Engineer: The target is an Lcl C-terminal domain-containing protein from Pseudomonadota.

Target sequence: MWSKDDSKKGMNWQEALAYAEQKNKENYLGYSGWRLPDAKELQSIVDYNRSPQATHSAAIDPIFNISTIADEGGKTNYPFFWTSTTHKNVKRVSWAVYISFGEGLGYFAPPHTSQDKELMDVHGAGSQRSDPKTGSAGDYPQGNGPQGDVVRVNNYVRLVRDMN

Starting minibinder sequence: MIPIAISKDDFTTQTVNVDGIPFEIDYDEPSVKIPSDAAEKYSIKIEKDEEDDTLYVYAIPKDEQ

Modelled complex:
Amino acid sequence: MWSKDDSKKGMNWQEALAYAEQKNKENYLGYSGWRLPDAKELQSIVDYNRSPQATHSAAIDPIFNISTIADEGGKTNYPFFWTSTTHKNVKRVSWAVYISFGEGLGYFAPPHTSQDKELMDVHGAGSQRSDPKTGSAGDYPQGNGPQGDVVRVNNYVRLVRDMN
Amino acid sequence: MIPIAISKDDFTTQTVNVDGIPFEIDYDEPSVKIPSDAAEKYSIKIEKDEEDDTLYVYAIPKDEQ
């Protein structure tokens, strides 16, 4: 069972885990057993035929309510959503996987060019990438990695619970 | 030209929507699948970067070739 609403605000990964615990204490929507989805579960609700460009929407069935954000270029976009999945890299155990329901932005230029990097949708809607679990997006003013992935840290949450 | 980058990860196949087009990308074959109506408009170029463990996919409009 999926929550119809998202968290309506961004938070870091540790805060996202605490958010699920708080929703259980509140008996949110009359239920307990709320948690962050894992990456496979969250990917299962992506609608790959929807996007800001194709449908003027997030990549999700419109039965779900989803927040908008102002992206790094000042355009309306959709949030990254946290999963419970740690990004398994020997050097980055402090990062967690998110799914983008909007564009997958990076500060990018094609390899072997003299072009300046530009903010562009290099990963796409429905992409799985990772952010630091804590810290600040301000530590990554030109993104992270070879594609300059934008870093937000304060990502949104859509809760899931197991059906009893 | 639409550039798309997919990293080597635990996932062998990934679908993403870029510029309104769903791209089904397999890192290992490698391969890219797009809808037939998009395939009438674009050709696909695939470049694997072993140094970055990245698959670059370029959708190139056929009317620009």
């Amino acid at each position: 069972m999926w929550s119809k609403d998202d968290s309506k605000k961004g938070m870091n990964w540790q805060e996202a885990l605490a958010y699920a615990e708080q929703k259980n204490k509140e008996n949110y929507l009359g239920y307990s057993g709320w948690r962050l989805p894992d990456a496979k579960e969250l990917q299962s609700i992506v609608d790959y035929n929807r996007s800001p460009q194709a449908t003027h929407s997030a990549a999700i069935d419109p039965i779900f309510n989803i927040s908008t954000i102002a992206d790094e270029g000042g355009k309306t976009n959709y949030p990254f959503f946290w999963t419970s999945t740690t990004h398994k890299n020997v050097k980055r155990v402090s990062w967690a996987v998110y799914i983008s329901f909007g564009e997958g932005l990076g500060y990018f230029a094609p390899p072997h060019t003299s072009q300046d990097k530009e903010l562009m949708d290099v990963h796409g809607a429905g992409s799985q990438r990772s952010d630091p679990k804590t810290g600040s997006a301000g530590d990554y003013p030109q993104g992270n990695g070879p594609q300059g992935d934008v870093v937000r840290v304060n990502n949104y949450v859509r809760l899931v619970r197991d059906m009893n | 030209m639409i550039p798309i980058a997919i990293s080597k990860d635990d996932f062998t196949t990934q679908t993403v929507n870029v510029d309104g087009i769903p791209f089904e990308i397999d890192y290992d074959e490698p391969s890219v699948k797009i809808p037939s109506d998009a395939a009438e408009k674009y050709s696909i170029k695939i470049e694997k970067d072993e140094e970055d463990d990245t698959l670059y996919v370029y959708a190139i409009p056929k009317d620009e070739q």

Analyst: Every structure described here, and every gain, loss or lack of change, is computed rather than measured.

Engineer: The first round changes the binder's P to F at position 3, in strand 1, where proline rests against target F108. What happens?

Analyst: Predicted binding is reduced, so the starting design remains the incumbent. No reliable pose emerges. A large aromatic ring may fit poorly beside the target's own phenylalanine.

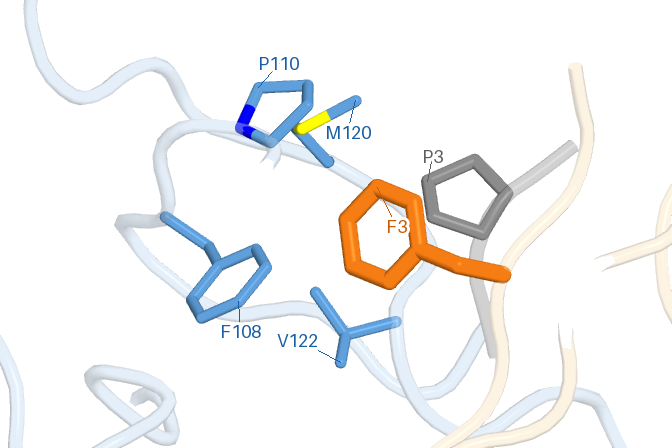
P to F at position 3 near target F108, P110, M120 and V122, with the old side chain gray, the new one orange and target residues blue. Dashes in these pictures mark polar contacts in a single prediction; a bond that most other predictions lack is treated as absent in the text.

Engineer: What about V to K at position 18? This strand 2 valine only grazes target D121, H123 and G124.

Analyst: The modelled interaction gets weaker, and the mutation is dropped. The variant cannot be placed with confidence, which leaves the cause unclear.

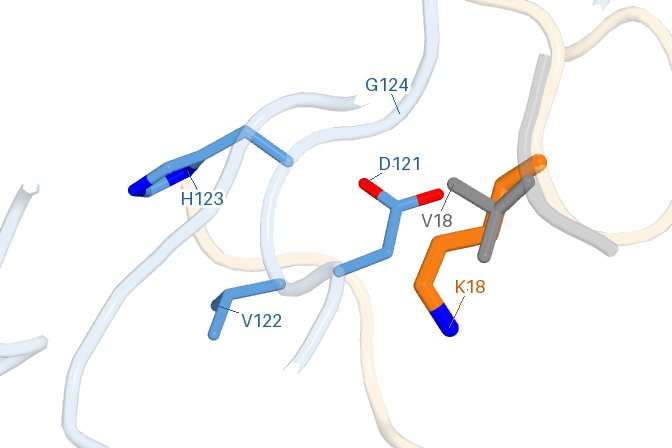
V to K at position 18, beside target D121, V122, H123 and G124.

Engineer: Next is D to E at position 10, a loop residue with no consistent target contact.

Analyst: That is predicted to weaken binding greatly, and the incumbent stands. There is no dependable pose, and the earlier contacts don't explain why one extra methylene costs so much.

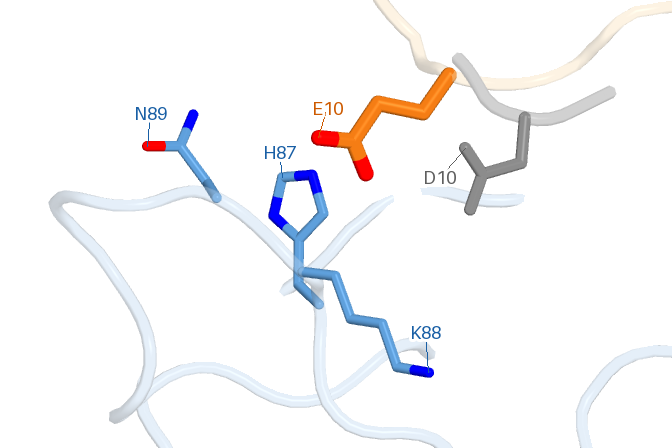
D to E at position 10, overlaid on the incumbent's pose near target H87, K88 and N89.

Engineer: This round pairs I to L at position 6 with D to G at position 19. Binder I6, in strand 1, has no regular partner on the target, while loop residue D19 brushes target Q53 and D121.

Analyst: Predicted binding is essentially unchanged, and neither is kept. The leucine also finds no steady contact. The glycine backbone hydrogen-bonds to target Q53, apparently with little net effect.

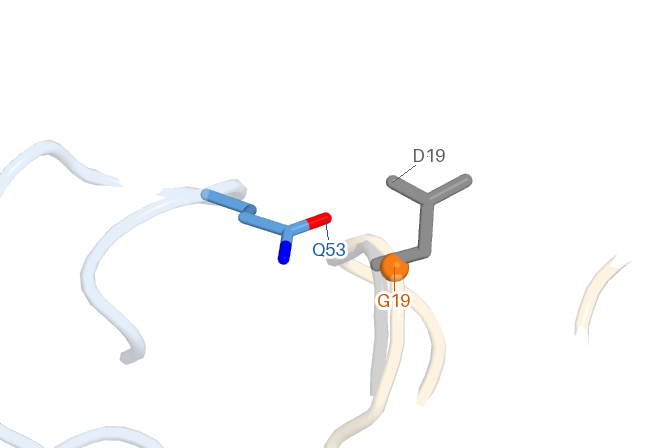
D to G at position 19, with target Q53.

Engineer: And G to D at position 20? That loop glycine lightly touches target S51, Q53 and A54.

Analyst: The variant is expected to be a much weaker binder, so glycine stays. Its pose is uncertain. The loop may need a backbone shape that favors glycine, or lack room for a charged side chain.

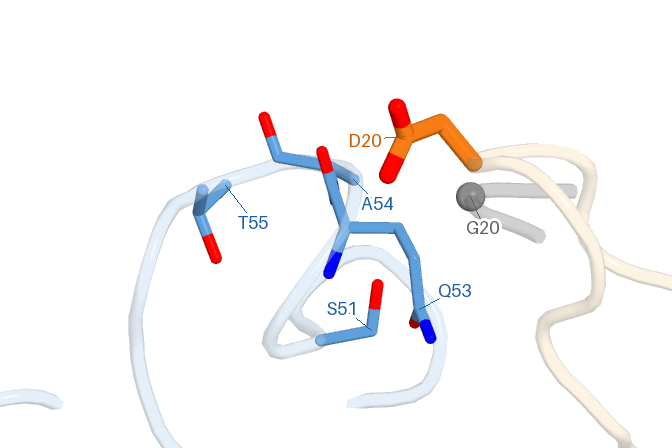
G to D at position 20, overlaid on the incumbent's pose near target S51, Q53, A54 and T55.

Engineer: Now A to I at position 5, with F to Y at position 11. Binder A5, in strand 1, hydrogen-bonds through its backbone to target V122 and H123 and sits against Q147. The binder's loop residue F11 leans on target Q128.

Analyst: The modelled interaction gets far weaker, and both are discarded. No clear pose results. Branched isoleucine might crowd the close backbone pairing, but its effect can't be separated from the tyrosine's.

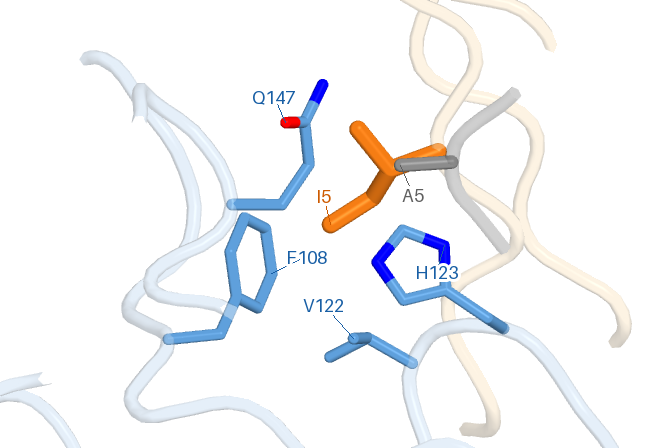
A to I at position 5, among target F108, V122, H123 and Q147.

Engineer: What of N to L at position 17 plus Y to L at position 56? Binder N17, in strand 2, hydrogen-bonds to target S51 and the backbones of Y48 and A125. Binder Y56, in strand 6, lies against target F108 and P111 and hydrogen-bonds to Q147.

Analyst: Predicted binding is sharply reduced, so the incumbent holds. The new contacts are unresolved. Leucine's side chain cannot form hydrogen bonds, which could matter at either site.

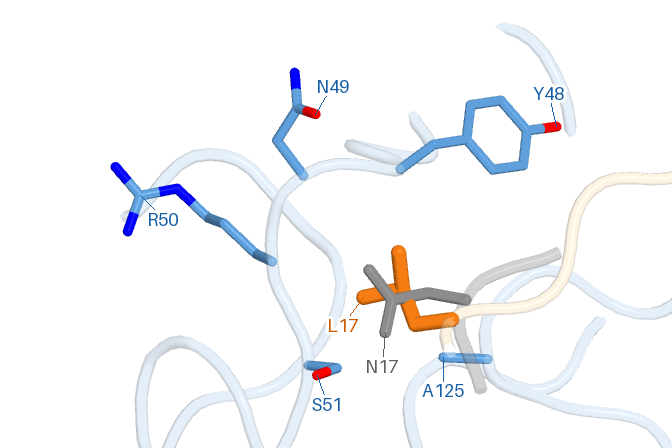
N to L at position 17, overlaid on the incumbent's pose near target Y48, N49, R50, S51 and A125.

Engineer: How does Q to E at position 14 fare? This strand 2 glutamine just reaches target Q128.

Analyst: It is predicted to weaken binding substantially and is set aside. Without a trustworthy pose the reason is tentative, but glutamate adds a negative charge and loses the amide's ability to donate a hydrogen bond.

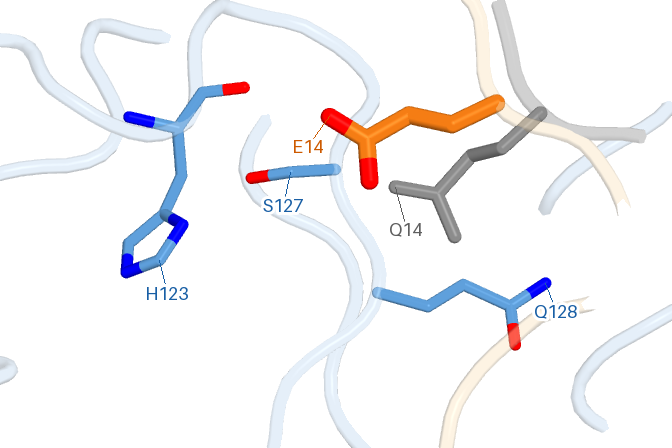
Q to E at position 14, overlaid on the incumbent's pose near target H123, S127 and Q128.

Engineer: Next come T to R at position 15 and Y to Q at position 56. The strand 2 threonine rests on target Y48, and the tyrosine contacts target F108, P111 and Q147.

Analyst: This is expected to be a far weaker binder, and neither mutation survives. Its placement is unreliable. Glutamine gives up an aromatic packing surface, and arginine may be too long for the threonine's spot, so either could be responsible.

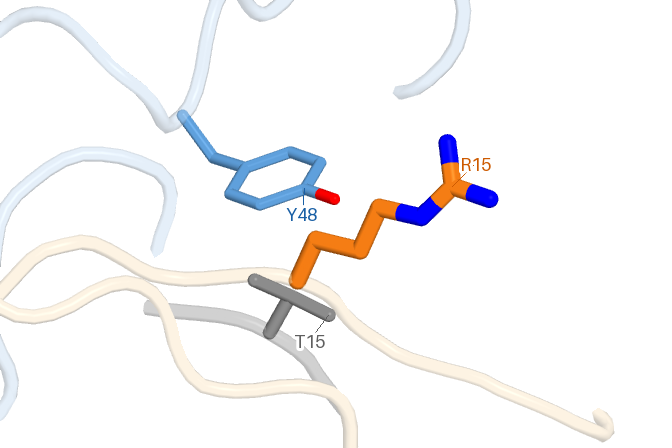
T to R at position 15, with target Y48.

Engineer: This round combines D to E at position 10 with P to K at position 22. The aspartate has no stable contact, and the proline, in strand 3, skims target Y48 and N49.

Analyst: Predicted binding is improved, and the double mutant becomes the incumbent. Binder E10 forms a salt bridge with target K88, while binder K22 lies along target Y48 and hydrogen-bonds to N49. Since the glutamate alone does badly, the lysine appears to make the difference, by itself or in partnership. Its hydrocarbon stem suits an aromatic ring, and its amine suits a polar neighbor.

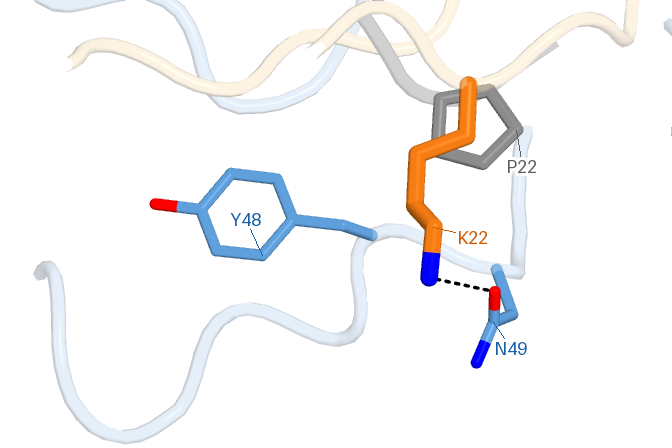
P to K at position 22, beside target Y48 and N49.

Engineer: On that incumbent, what about P to I at position 3 with V to K at position 18? The proline meets target F108, and the valine has only glancing contact with target D121, H123 and G124.

Analyst: The modelled interaction gets stronger, and both carry forward. Binder I3 covers target F108 and P110. Binder K18 hydrogen-bonds to the backbone of target D121 and presses against that residue and G124. Elsewhere, binder N17 meets target R50 and binder E47 hydrogen-bonds to target H112, though binder K22 loses its bond to target N49.

Isoleucine may fit this hydrophobic patch better than phenylalanine. The same lysine is unfavorable on the starting design, so its value seems to depend on the accompanying mutations.

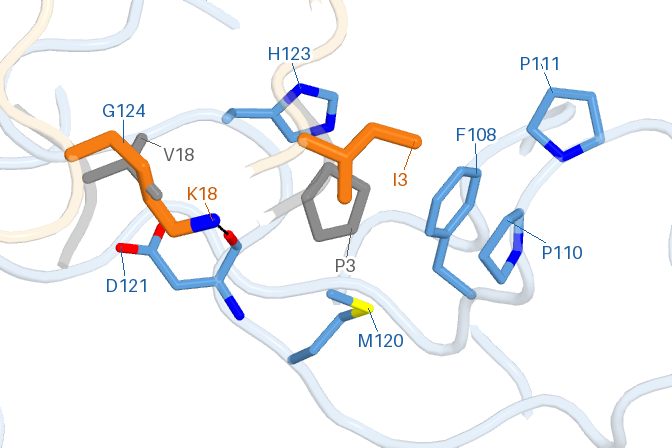
P to I at position 3 and V to K at position 18, with target F108, P110, P111, M120, D121, H123 and G124.

Engineer: Now F to G at position 11. In the incumbent, this loop phenylalanine sits against target A39 and Q128.

Analyst: That is predicted to strengthen binding greatly, giving a new incumbent. Glycine itself hardly touches target Q128, but its neighbors gain hydrogen bonds. The backbone of binder D9 bonds to target H87. Binder E10 bonds through its backbone to target Q128 and also engages the backbone of target S130. Binder K18 loses contact with target G124. Removing the ring and freeing the backbone probably lets the loop settle against the target.

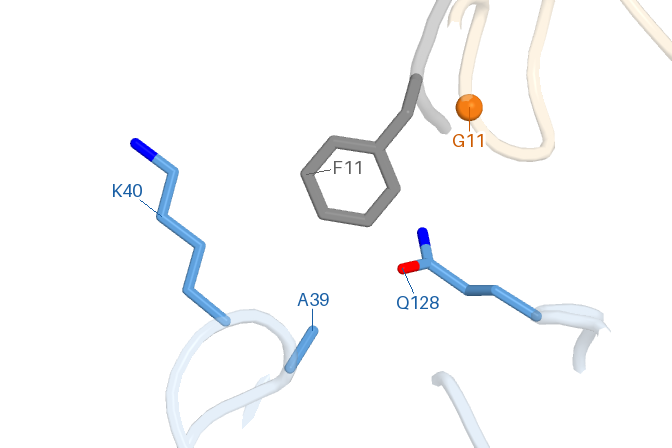
F to G at position 11, near target A39, K40 and Q128.

Engineer: What follows from S to F at position 7 and D to G at position 52? The strand 1 serine hydrogen-bonds to target R129, and the loop aspartate rests on target P146.

Analyst: Predicted binding is greatly reduced, so both are rejected. The phenylalanine only brushes target R129, and the glycine has no lasting contact. Binder E10 also loses hydrogen bonds to target H87 and Q128, although binder K18 regains target G124. The cost may combine the direct losses with a disturbed binder loop around position 10.

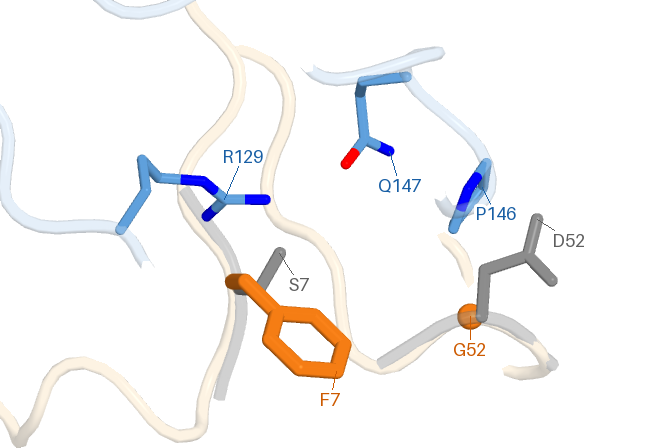
S to F at position 7 and D to G at position 52, with target R129, P146 and Q147.

Engineer: Next, E to D at position 10 with Y to W at position 58. The glutamate hydrogen-bonds to target H87, Q128 and S130 and lies against R129. The tyrosine, in strand 6, grazes target P111.

Analyst: The modelled interaction gets much weaker, and the incumbent stays. Binder D10 gains a salt bridge to target R129, binder W58 covers target P110 and P111, and binder I3 reaches that second proline too. Yet the loop's bonds to target H87 and S130 disappear, as does binder Q14's packing against target Q128. Aspartate may be too short to sustain that network, though the tryptophan could share the blame.

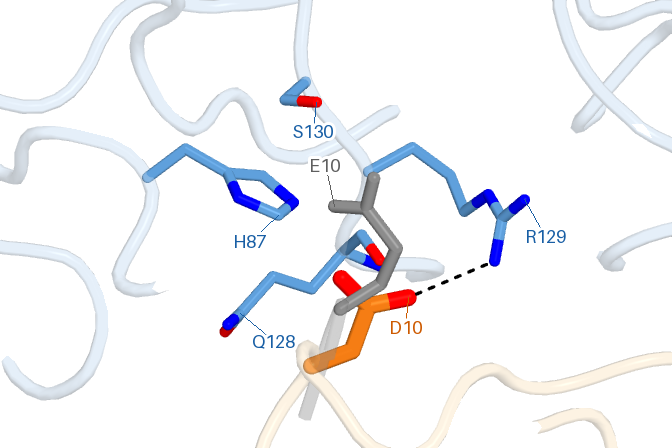
E to D at position 10, among target H87, Q128, R129 and S130.

Engineer: And E to M at position 10 with Q to R at position 14? The glutamate starts with those same contacts, while the glutamine now rests on target Q128 and hydrogen-bonds to its backbone.

Analyst: The pair is predicted to weaken binding severely and is not retained. No convincing pose appears. Methionine lacks the carboxylate that accepts hydrogen bonds, and arginine may be too large for the glutamine's place.

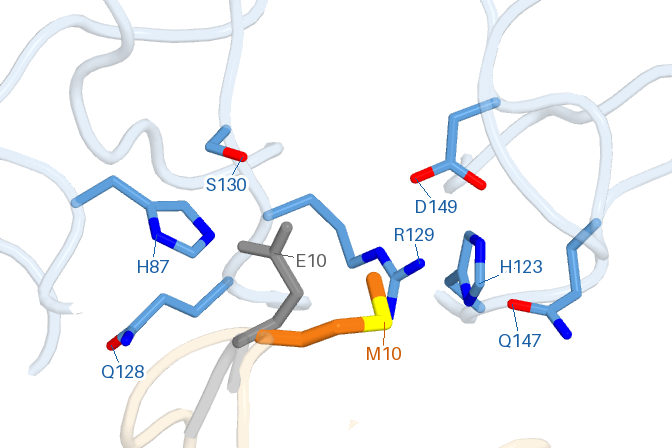
E to M at position 10, overlaid on the incumbent's pose near target residues including H87, Q128, R129 and S130.

Engineer: What about T to L at position 15 alone, where threonine meets target Y48?

Analyst: Predicted binding is reduced by a wide margin, so threonine remains. The pose is doubtful, but with arginine also appearing in a losing variant, this site may prefer a compact, beta-branched residue that suits a strand.

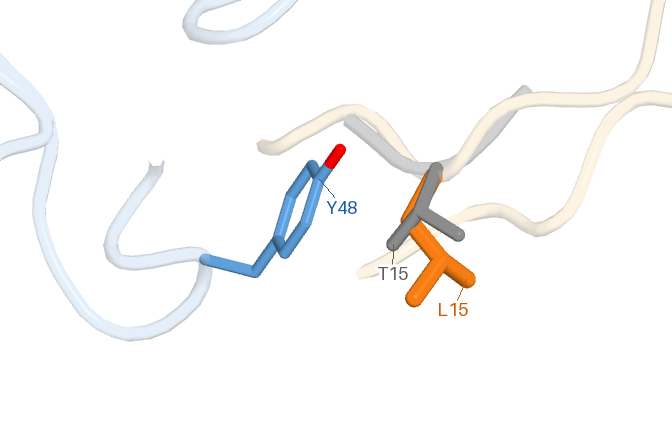
T to L at position 15, beside target Y48.

Engineer: Then K to S at position 18? The lysine lies against target D121 and bonds to its backbone.

Analyst: The result is expected to be a much weaker binder, and lysine is kept. The variant has no well-defined placement. Serine is probably too short to reproduce those contacts.

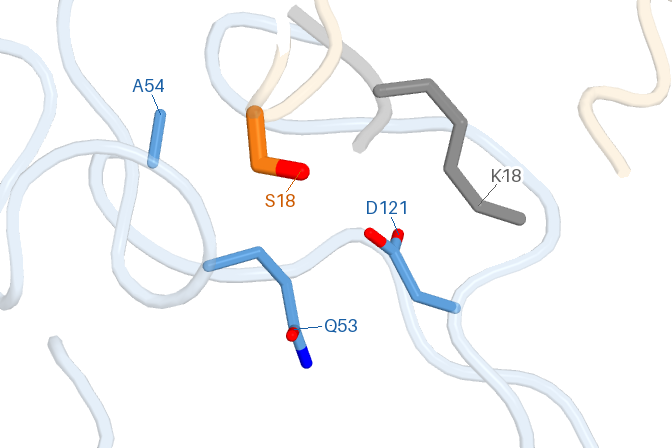
K to S at position 18, overlaid on the incumbent's pose near target Q53, A54 and D121.

Engineer: This round has two loop mutations, K to A at position 8 and D to N at position 19. The lysine's backbone hydrogen-bonds to target K88, and the aspartate skims target Q53.

Analyst: Predicted binding is about the same, so the incumbent is retained. Alanine preserves the backbone bond, suggesting the lysine side chain adds little. Asparagine makes a backbone bond to target Q53, as glycine does there, again without evident benefit.

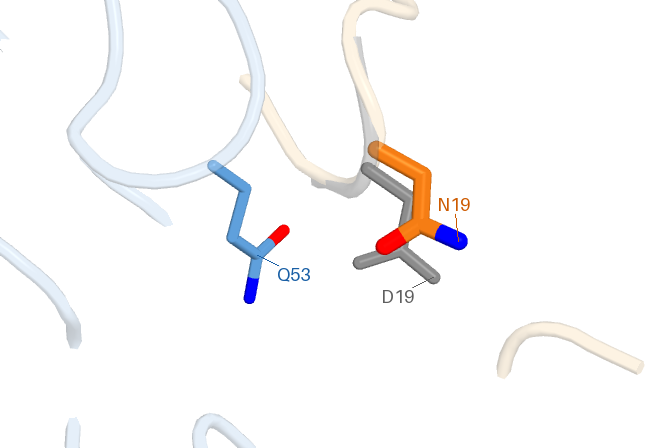
D to N at position 19, with target Q53.

Engineer: Which design is best overall?

Analyst: The incumbent, which is expected to be a far stronger binder than the start and has a confidently modelled interface. It carries P to I at position 3, D to E at position 10, F to G at position 11, V to K at position 18 and P to K at position 22.

Final sequence: MIIIAISKDEGTTQTVNKDGIKFEIDYDEPSVKIPSDAAEKYSIKIEKDEEDDTLYVYAIPKDEQ

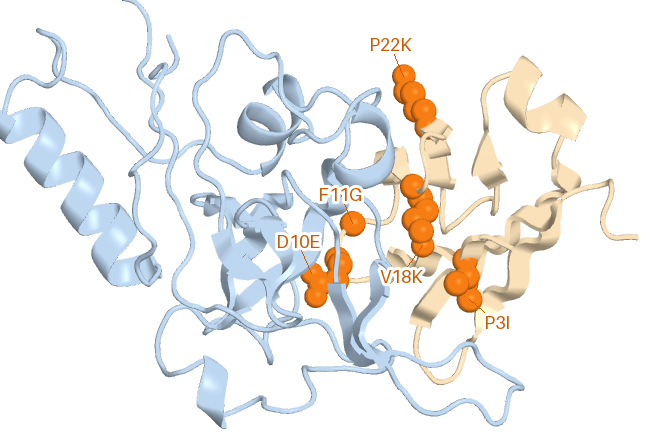
The whole final complex, with the target pale blue, the binder pale orange and side chains that differ from the start as orange spheres.

Engineer: What does this target want from a binder?

Analyst: The predictions favor backbone pairing from binder A5 and N17 to target V122 and A125, supported by hydrophobic packing from binder I3 and Y56 on the target's F108, P110 and P111 patch. They favor side chains that hydrogen-bond at binder S7, Q14 and N17, and a compact threonine at position 15 against target Y48.

The clearest single preference is glycine at binder position 11, which appears to let the loop carrying E10 engage target H87, Q128 and S130. Lysines at binder positions 18 and 22 supply the reach to target D121 and Y48. Binder E10 and K18 are favored only in combination with other mutations, since each alone reduces the starting design's predicted binding.

On the binder, the predictions argue against phenylalanine at position 3, leucine at 15, serine at 18, glutamate at 14 and aspartate at 20. With less certainty, because the mutations come in pairs, they also discourage bulk at 5 and 7 and replacing E10, N17, D52 or Y56.